Q: The target is pyrroloquinoline quinone biosynthesis protein D from Sphingomonadales: MTDALRKLDDTYSETAIDDEIVLMSLRSGDFFSLQGTARSIWLLIDGSRTRANIVAALAAEYGVEPGAIAPDLDAFVAELQGVGVLAGG

The starting nanobody is: EVQLVESGGGVVQPGGSLRLSCVASRISGFPALMAWYRQTPGNQRDWLATIGLIGRTEYADSVKGRFTVSRDNAKNTVYLQMNSLRPEDTALYYCRDETRGYWGQGTLVTVSS

A model of the two together, with the target as the first chain:
Amino acid sequence: MTDALRKLDDTYSETAIDDEIVLMSLRSGDFFSLQGTARSIWLLIDGSRTRANIVAALAAEYGVEPGAIAPDLDAFVAELQGVGVLAGG
Amino acid sequence: EVQLVESGGGVVQPGGSLRLSCVASRISGFPALMAWYRQTPGNQRDWLATIGLIGRTEYADSVKGRFTVSRDNAKNTVYLQMNSLRPEDTALYYCRDETRGYWGQGTLVTVSS
């Protein structure tokens, strides 16, 4: 029920430039570039979508079974959690 | 499934530079977490660097400051820029899809005068 992915909006600033979203960590000052699939996933994280919801959306987009793409999403979520812009772990 | 092909290896003098490439061909999905390893004869593969989809990187202490990993997601390509090369950097270099555990076939780097 409360498994929705949640951005920690007070930990970063976000700037859209053309087809790219650039995040700056307010904690470290590091910049991260989100393009293509990374950008699409970032935009899907709206506070209401669970991991399973996003996996299903990506699976439909790529025309594959959810299990084939879930490991990629899990790695990306862990990356975002590791830099502190996404809650949990 | 993922197919990984490394390139850019060769012979270089000590102090020289090389840039390796790893192209990922994908049937399903995207290569979220990629890494470089190297191997000398008779030894296990040593981890060198990891890069995530947003460009976050980690490096082994042995290569920090000399090696830089980067990626071009539009081309599904990961790069390893190797500067200040030393004879001990001579090895077979592999890229790896860390999410799925797939390895490339390797590209040979020889650092010799």
């Amino acid at each position: 029920m409360t498994d929705a992915l949640r951005k920690l909006d007070d930990t970063y600033s976000e700037t859209a430039i053309d087809d790219e979203i650039v995040l700056m960590s307010l904690r470290s000052g590091d910049f991260f570039s989100l393009q293509g699939t990374a950008r699409s996933i970032w935009l899907l994280i709206d506070g209401s979508r669970t991991r399973a919801n996003i996996v299903a959306a990506l699976a439909a987009e790529y025309g594959v079974e959810p299990g084939a793409i879930a490991p990629d999403l899990d790695a990306f979520v862990a990356e975002l959690q590791g830099v502190g812009v996404l809650a949990g772990g | 499934e993922v197919q990984l092909v490394e390139s850019g290896g060769g012979v270089v003098q000590p102090g020289g530079s090389l840039r390796l490439s790893c192209v990922a061909s994908r049937i399903s999905g995207f290569p979220a977490l990629m890494a470089w390893y190297r191997q000398t004869p008779g030894n296990q593969r040593d981890w060198l660097a990891t890069i995530g989809l947003i460009g976050r990187t980690e490096y082994a202490d042995s290569v920090k400051g000399r090696f830089t990993v980067s990626r071009d997601n539009a081309k599904n390509t990961v790069y390893l820029q190797m500067n200040s090369l030393r004879p001990e950097d001579t090895a077979l270099y592999y890229c790896r899809d860390e999410t799925r555990g797939y390895w490339g076939q390797g590209t040979l780097v020889t650092v010799s005068s």

How does it sit?

A: Mostly against the target's helices. With each chain numbered sequentially, the binder's CDR1 places Phe30 among target Thr37, Ile41, Tyr62, Ile69 and Asp72. In CDR2, Leu53 and Ile54 cover a hydrophobic patch around target Phe76, with backbone hydrogen bonds to target Glu79. In CDR3, Arg100 forms a salt bridge with target Asp72. All structures and binding outcomes here are computed estimates, not measurements.

Q: What does the first trial, Leu33→Ala + Gly52→Ser + Thr99→Phe, do?

A: Computed binding goes down sharply. Ala33 loses a faint contact with target Ala75, Ser52 hydrogen-bonds to target Glu79, and Phe99 moves from target Pro71 to Ala75. Binder residues 30, 53 and 54 lose their backbone hydrogen bonds, which may explain the drop, though no single substitution can be blamed.

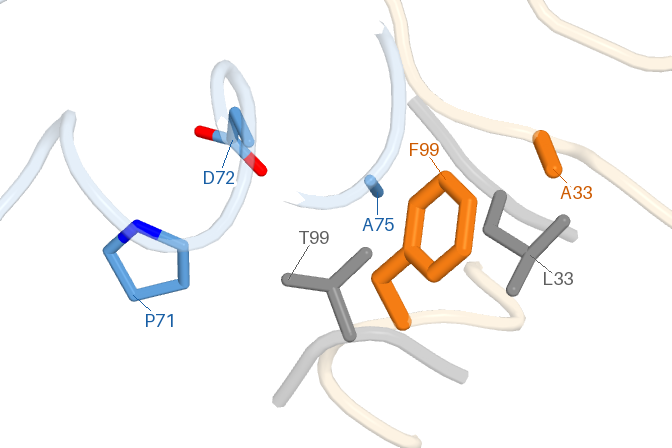
Thr99→Phe and Leu33→Ala near target Pro71, Asp72 and Ala75, with old side chains gray, new ones orange and target residues blue. Throughout, dashed lines are the polar contacts of just the one model drawn; only those that persist from model to model count as bonds in the text.

Q: And Thr99→Ala alone, in CDR3?

A: Predicted binding is improved, making this the incumbent, the best design so far. Alanine keeps the contact with target Pro71, and binder Arg56 now reaches target Gly82. A smaller side chain may fit more easily against this helix.

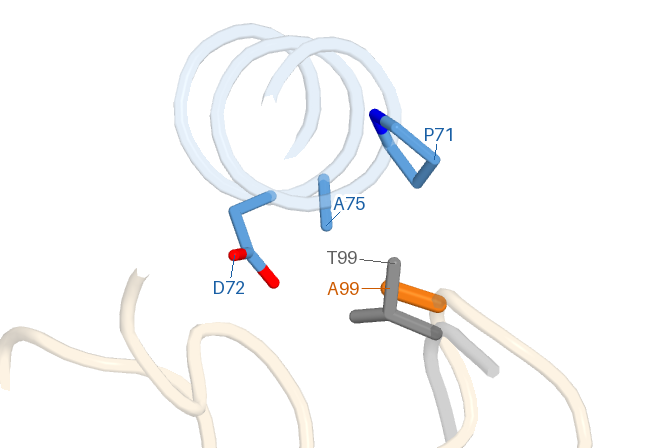
Thr99→Ala beside target Pro71, Asp72 and Ala75.

Q: What about Ser28→His + Leu33→Tyr + Arg56→His?

A: It ranks lower than the incumbent. His28 only grazes target Val64, while Tyr33 rests more fully on target Ala75. His56 gives up target Gly82, and binder Ile54 loses target Val83, so looser CDR2 packing may be the cost.

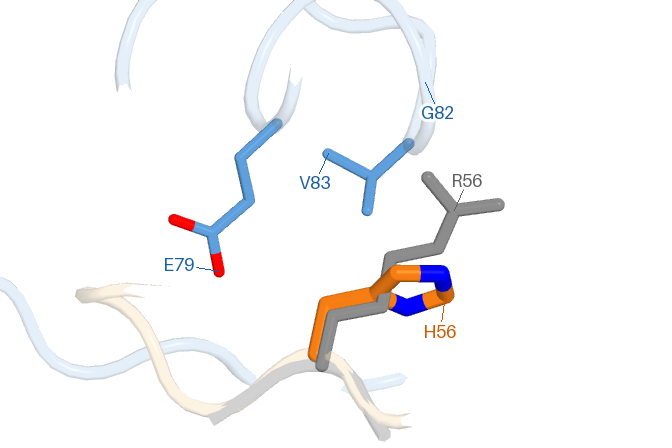
Arg56→His beside target Glu79, Gly82 and Val83.

Q: How does Gly29→Ser + Leu53→Met + Arg56→Phe fare?

A: The calculation strongly disfavors it and finds no reliable binding arrangement. In the incumbent, Gly29 lies near target Asp72, and Leu53 and Arg56 both bond to target Glu79 through the backbone. Which change disrupts this is unclear.

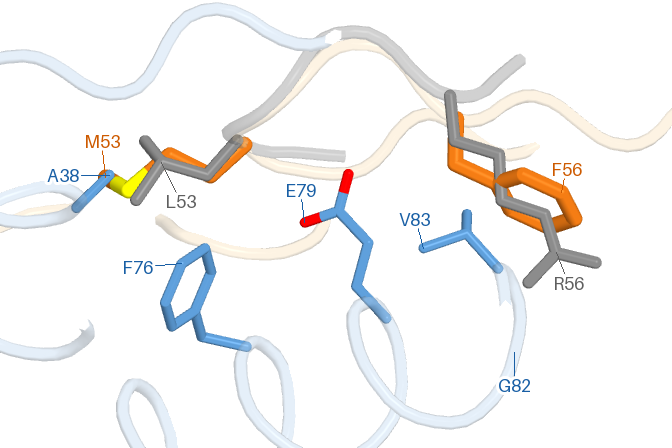
Arg56→Phe and Leu53→Met with target Ala38, Phe76, Glu79, Gly82 and Val83.

Q: What does Ser28→Thr do in CDR1?

A: Predicted binding is essentially unchanged, so the incumbent stays. Both side chains skim target Val64 and Ala68, and threonine's extra methyl adds only a light touch on target Ile69.

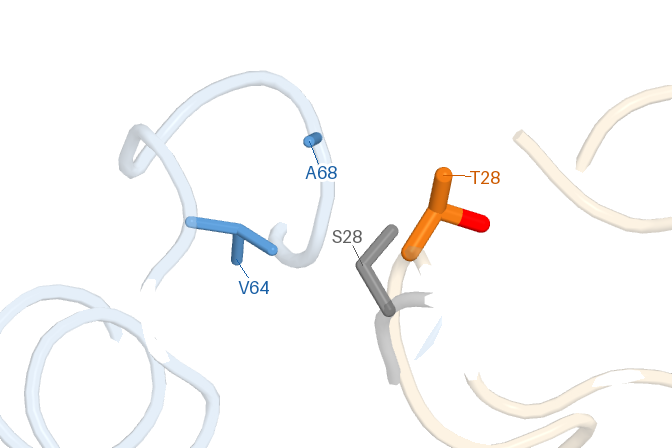
Ser28→Thr near target Val64 and Ala68.

Q: And Ser28→Ala + Phe30→Trp + Ile54→Met?

A: This is expected to hurt. Ala28 remains peripheral, and Met54 keeps all of isoleucine's partners. Trp30 retains target Thr37 and the backbone bond to Asp72 but loses Ile41, Leu58, Tyr62 and Ile69. The larger ring may not fit that pocket, though this trial does not isolate it.

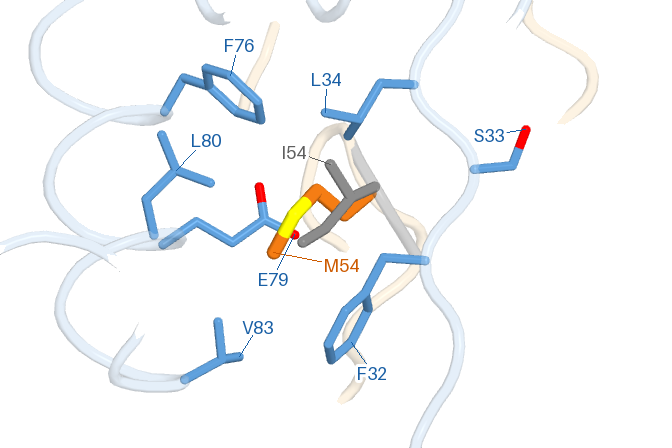
Ile54→Met among target Phe32, Leu34, Phe76, Glu79, Leu80 and Val83.

Q: What happens with Phe30→Asn?

A: Computed binding goes down. Asparagine hydrogen-bonds to target Thr37 but leaves the hydrophobic pocket, and binder Arg56 loses its backbone bond to target Glu79. The new polar contacts apparently cannot replace a buried ring.

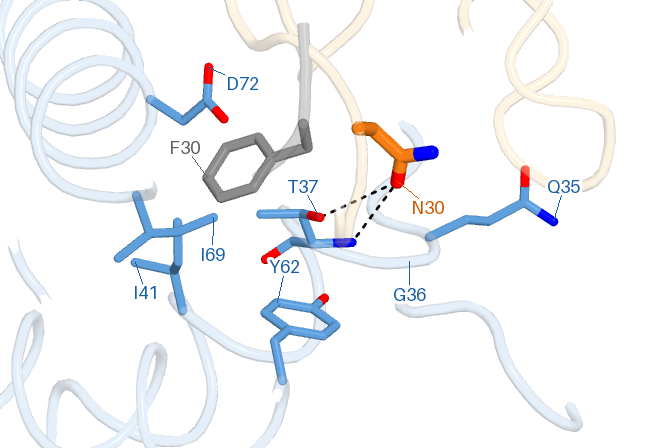
Phe30→Asn with target Thr37, Ile41, Tyr62, Ile69 and Asp72.

Q: How about Gly52→Ala + Leu53→Ser + Arg56→Lys, all in CDR2?

A: It ranks far lower, and the predicted placement is too uncertain to read. Serine removes the nonpolar bulk that covers target Ala38 and Phe76, a plausible cause, but the other two changes may contribute.

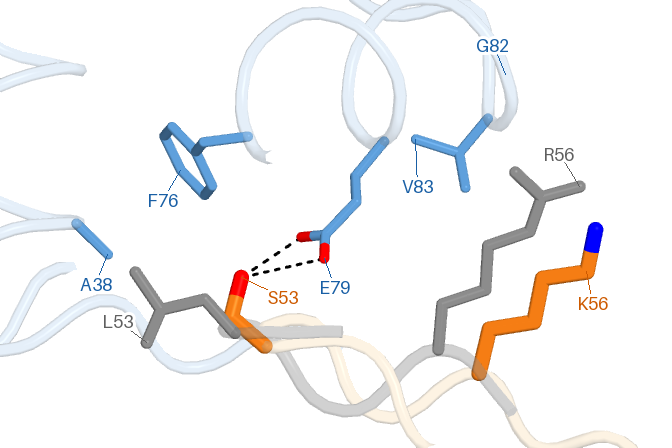
Leu53→Ser and Arg56→Lys with target Ala38, Phe76, Glu79, Gly82 and Val83.

Q: And Arg56→Ile alone?

A: It ranks about level with the incumbent and is not kept. Isoleucine preserves the backbone bond to target Glu79 and trades target Gly82 for Phe32, while binder Ile54 loses target Val83. The positive charge seems dispensable here, even beside a glutamate.

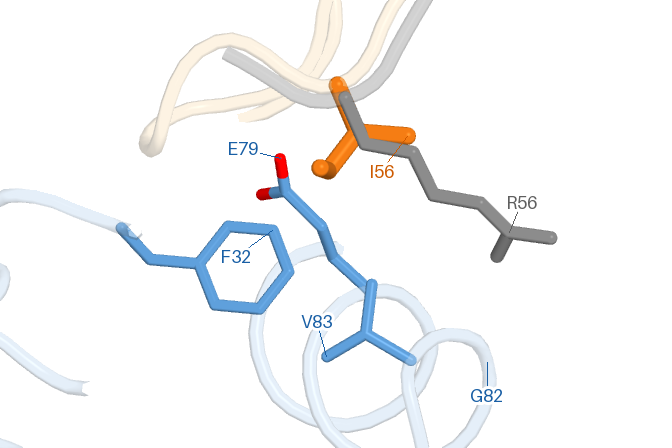
Arg56→Ile near target Phe32, Glu79, Gly82 and Val83.

Q: What does Phe30→Arg do?

A: Predicted binding is greatly reduced, and no trustworthy complex emerges. Although target Asp72 is nearby, phenylalanine's other neighbors are largely nonpolar, and burying a charge among them is probably costly.

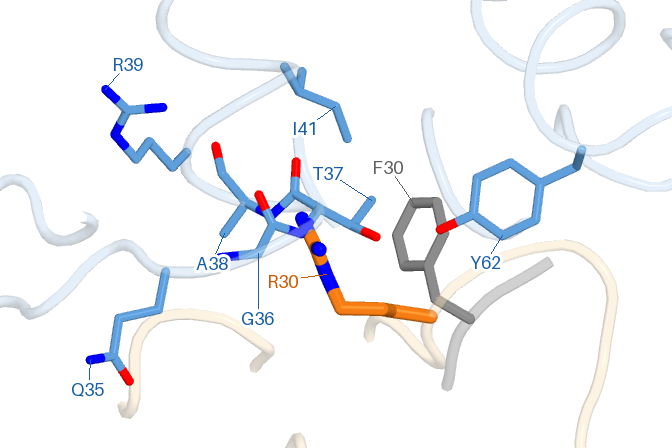
Phe30→Arg, with the variant laid onto the earlier design's pose, near target Thr37, Ala38, Arg39, Ile41 and Tyr62.

Q: What about Pro31→Met, in CDR1?

A: The calculation favors it, and it becomes the incumbent. Proline scarcely meets target Asp72, whereas Met31 forms a backbone hydrogen bond to it. Proline has no amide hydrogen to donate, so replacing it may permit this bond, provided the new side chain suits the loop.

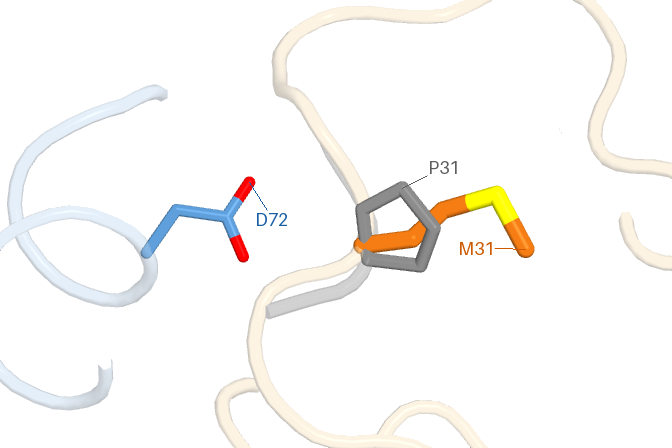
Pro31→Met beside target Asp72.

Q: How does Ser28→Thr + Gly52→Tyr + Leu53→Phe compare?

A: It ranks higher, and all three substitutions carry forward. Thr28 settles on target Val64, Tyr52 lies against target Glu79, and Phe53 adds target Thr37 to leucine's contacts. Binder Ile27 gains target Tyr62, although Phe30 loses target Leu58 and Ile54 loses target Val83. Since Thr28 alone was neutral earlier, the aromatic rings may supply the gain by covering more surface, but neither is isolated.

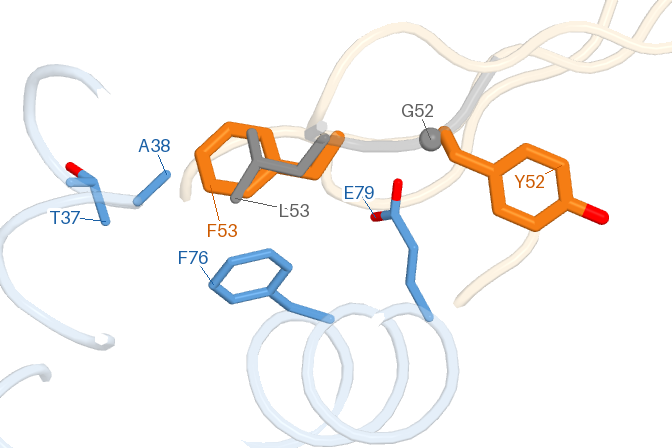
Leu53→Phe and Gly52→Tyr against target Thr37, Ala38, Phe76 and Glu79.

Q: And Phe30→Tyr + Phe53→Ile + Ala99→Leu?

A: Computed binding goes down steeply. Tyr30 merely brushes target Ile69 and Asp72, perhaps because its hydroxyl suits the pocket poorly. Ile53 leaves target Thr37 and Ala38 for Ala75 and Glu79, and Leu99 leaves target Pro71 for Asp72 and Ala75. With all three loops altered, the cause is uncertain.

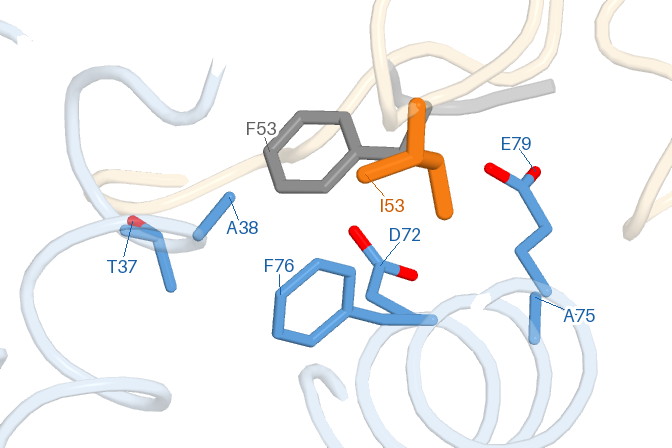
Phe53→Ile with target Thr37, Ala38, Asp72, Ala75, Phe76 and Glu79.

Q: What does Ile54→Leu do in CDR2?

A: It is expected to hurt badly. Leucine trades target Leu34 and Phe76 for Leu80 and Val83, and the binder shifts, with CDR1 losing contacts to target Tyr62 and Val64. The two residues are isomers, so shape seems to matter in this patch between strand and helix.

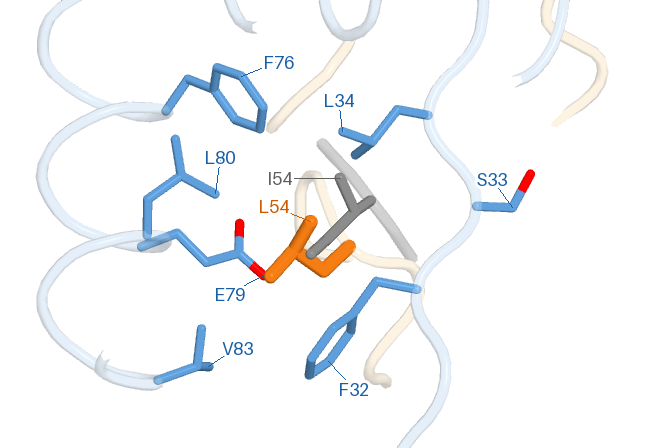
Ile54→Leu among target Phe32, Leu34, Phe76, Glu79, Leu80 and Val83.

Q: And Phe30→Leu?

A: It ranks far below the incumbent. Leucine keeps only target Thr37 and Asp72, and binder residues 30 and 31 lose their backbone bonds to that aspartate. Hydrophobicity alone appears insufficient without the phenyl ring's reach and flat shape.

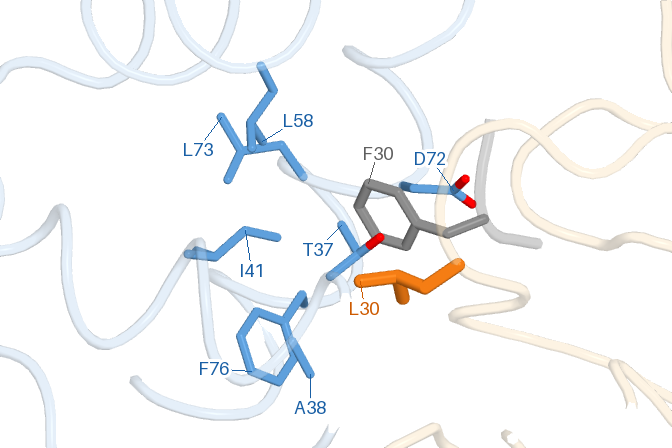
Phe30→Leu with target Thr37, Ala38, Ile41, Leu58, Asp72, Leu73 and Phe76.

Q: How does Met31→Asn fare?

A: Predicted binding is much reduced. The backbone bond to target Asp72 disappears, and binder Thr28 comes off target Val64. Asparagine also has an amide hydrogen, so removing proline is not the whole story. Methionine may help shape the loop, though the contacts do not show how.

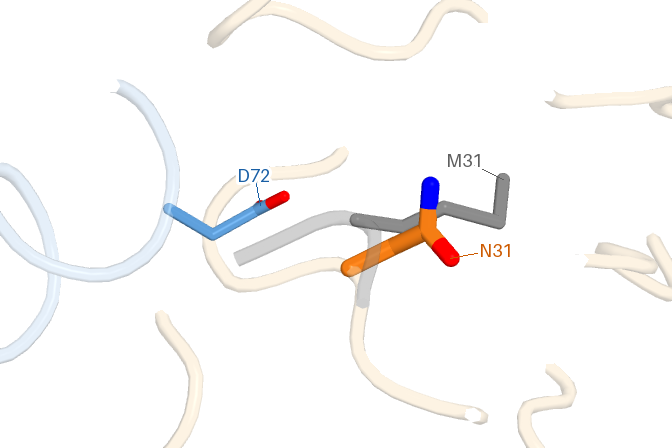
Met31→Asn beside target Asp72.

Q: What about Gly29→Ser by itself, in CDR1?

A: It is strongly disfavored by the calculation. Glycine lightly touches target Tyr62, Ile69 and Asp72, while serine gains a hydrogen bond to Asp72. The contacts do not explain the drop; the loop may need glycine's small size or backbone freedom.

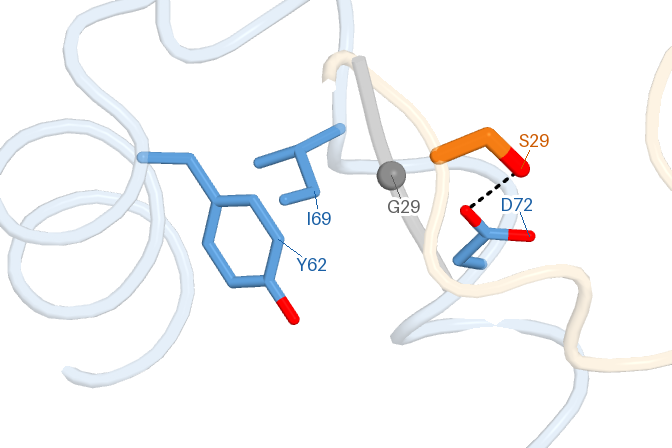
Gly29→Ser near target Tyr62, Ile69 and Asp72.

Q: And Thr28→Trp + Met31→Asn + Ala32→Leu?

A: Computed binding goes down a long way. Trp28 reaches target Tyr62, Ala68, Ile69 and Asp72, Asn31 turns to target Gln35, and binder Arg26 gains a salt bridge with target Asp72. But Leu32 has no stable contact, and binder residues 30 to 32 all lose their backbone bonds to that aspartate. Asn31 is unfavorable alone, so the other two cannot be judged separately.

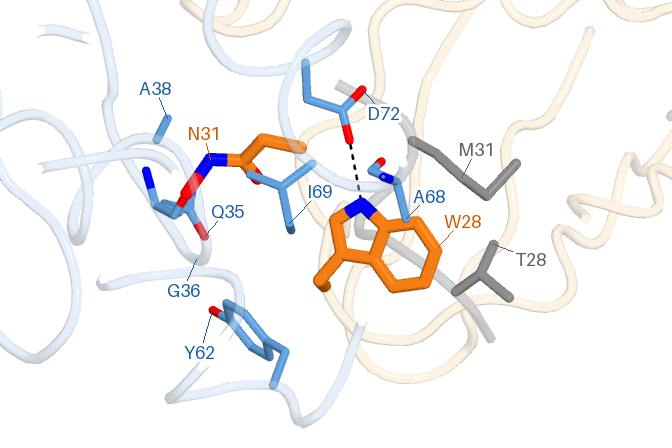
Thr28→Trp and Met31→Asn, with the old binder laid onto the new pose, near target Gln35, Tyr62, Ala68, Ile69 and Asp72.

Q: Which design ranks best overall?

A: The one carrying Ser28→Thr + Pro31→Met + Gly52→Tyr + Leu53→Phe + Thr99→Ala. It ranks far above the start, with a confidently predicted interface.

Its sequence is: EVQLVESGGGVVQPGGSLRLSCVASRITGFMALMAWYRQTPGNQRDWLATIYFIGRTEYADSVKGRFTVSRDNAKNTVYLQMNSLRPEDTALYYCRDEARGYWGQGTLVTVSS

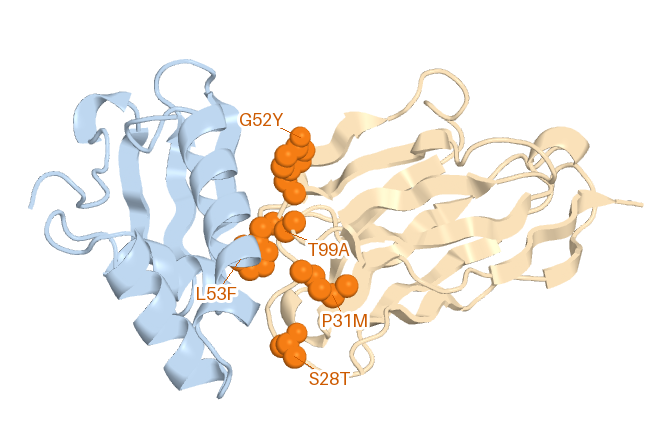
The whole final complex, target pale blue and binder pale orange, with side chains that differ from the start as orange spheres.

Q: What does this target want from a binder?

A: The predictions favor two hydrophobic anchors supported by backbone hydrogen bonds. One is binder Phe30, in the pocket of target Ile41, Tyr62 and Ile69. The other is binder Ile54, against target Phe32, Leu34 and Phe76, with aromatic Tyr52 and Phe53 favored alongside as part of a combination. Target Asp72 takes backbone bonds from binder residues 30 to 32 and a salt bridge from Arg100, while target Glu79 takes backbone bonds from residues 53 and 54.

Around these anchors, the calculation prefers binder glycine at 29, methionine at 31 and a small alanine at 99. It tolerates serine or threonine at 28, and arginine or isoleucine at 56. It argues against polar, charged or aliphatic replacements for Phe30, leucine at 54, asparagine at 31 and serine at 29. A new hydrogen bond is not expected to help when it costs the packing that holds the loops in place.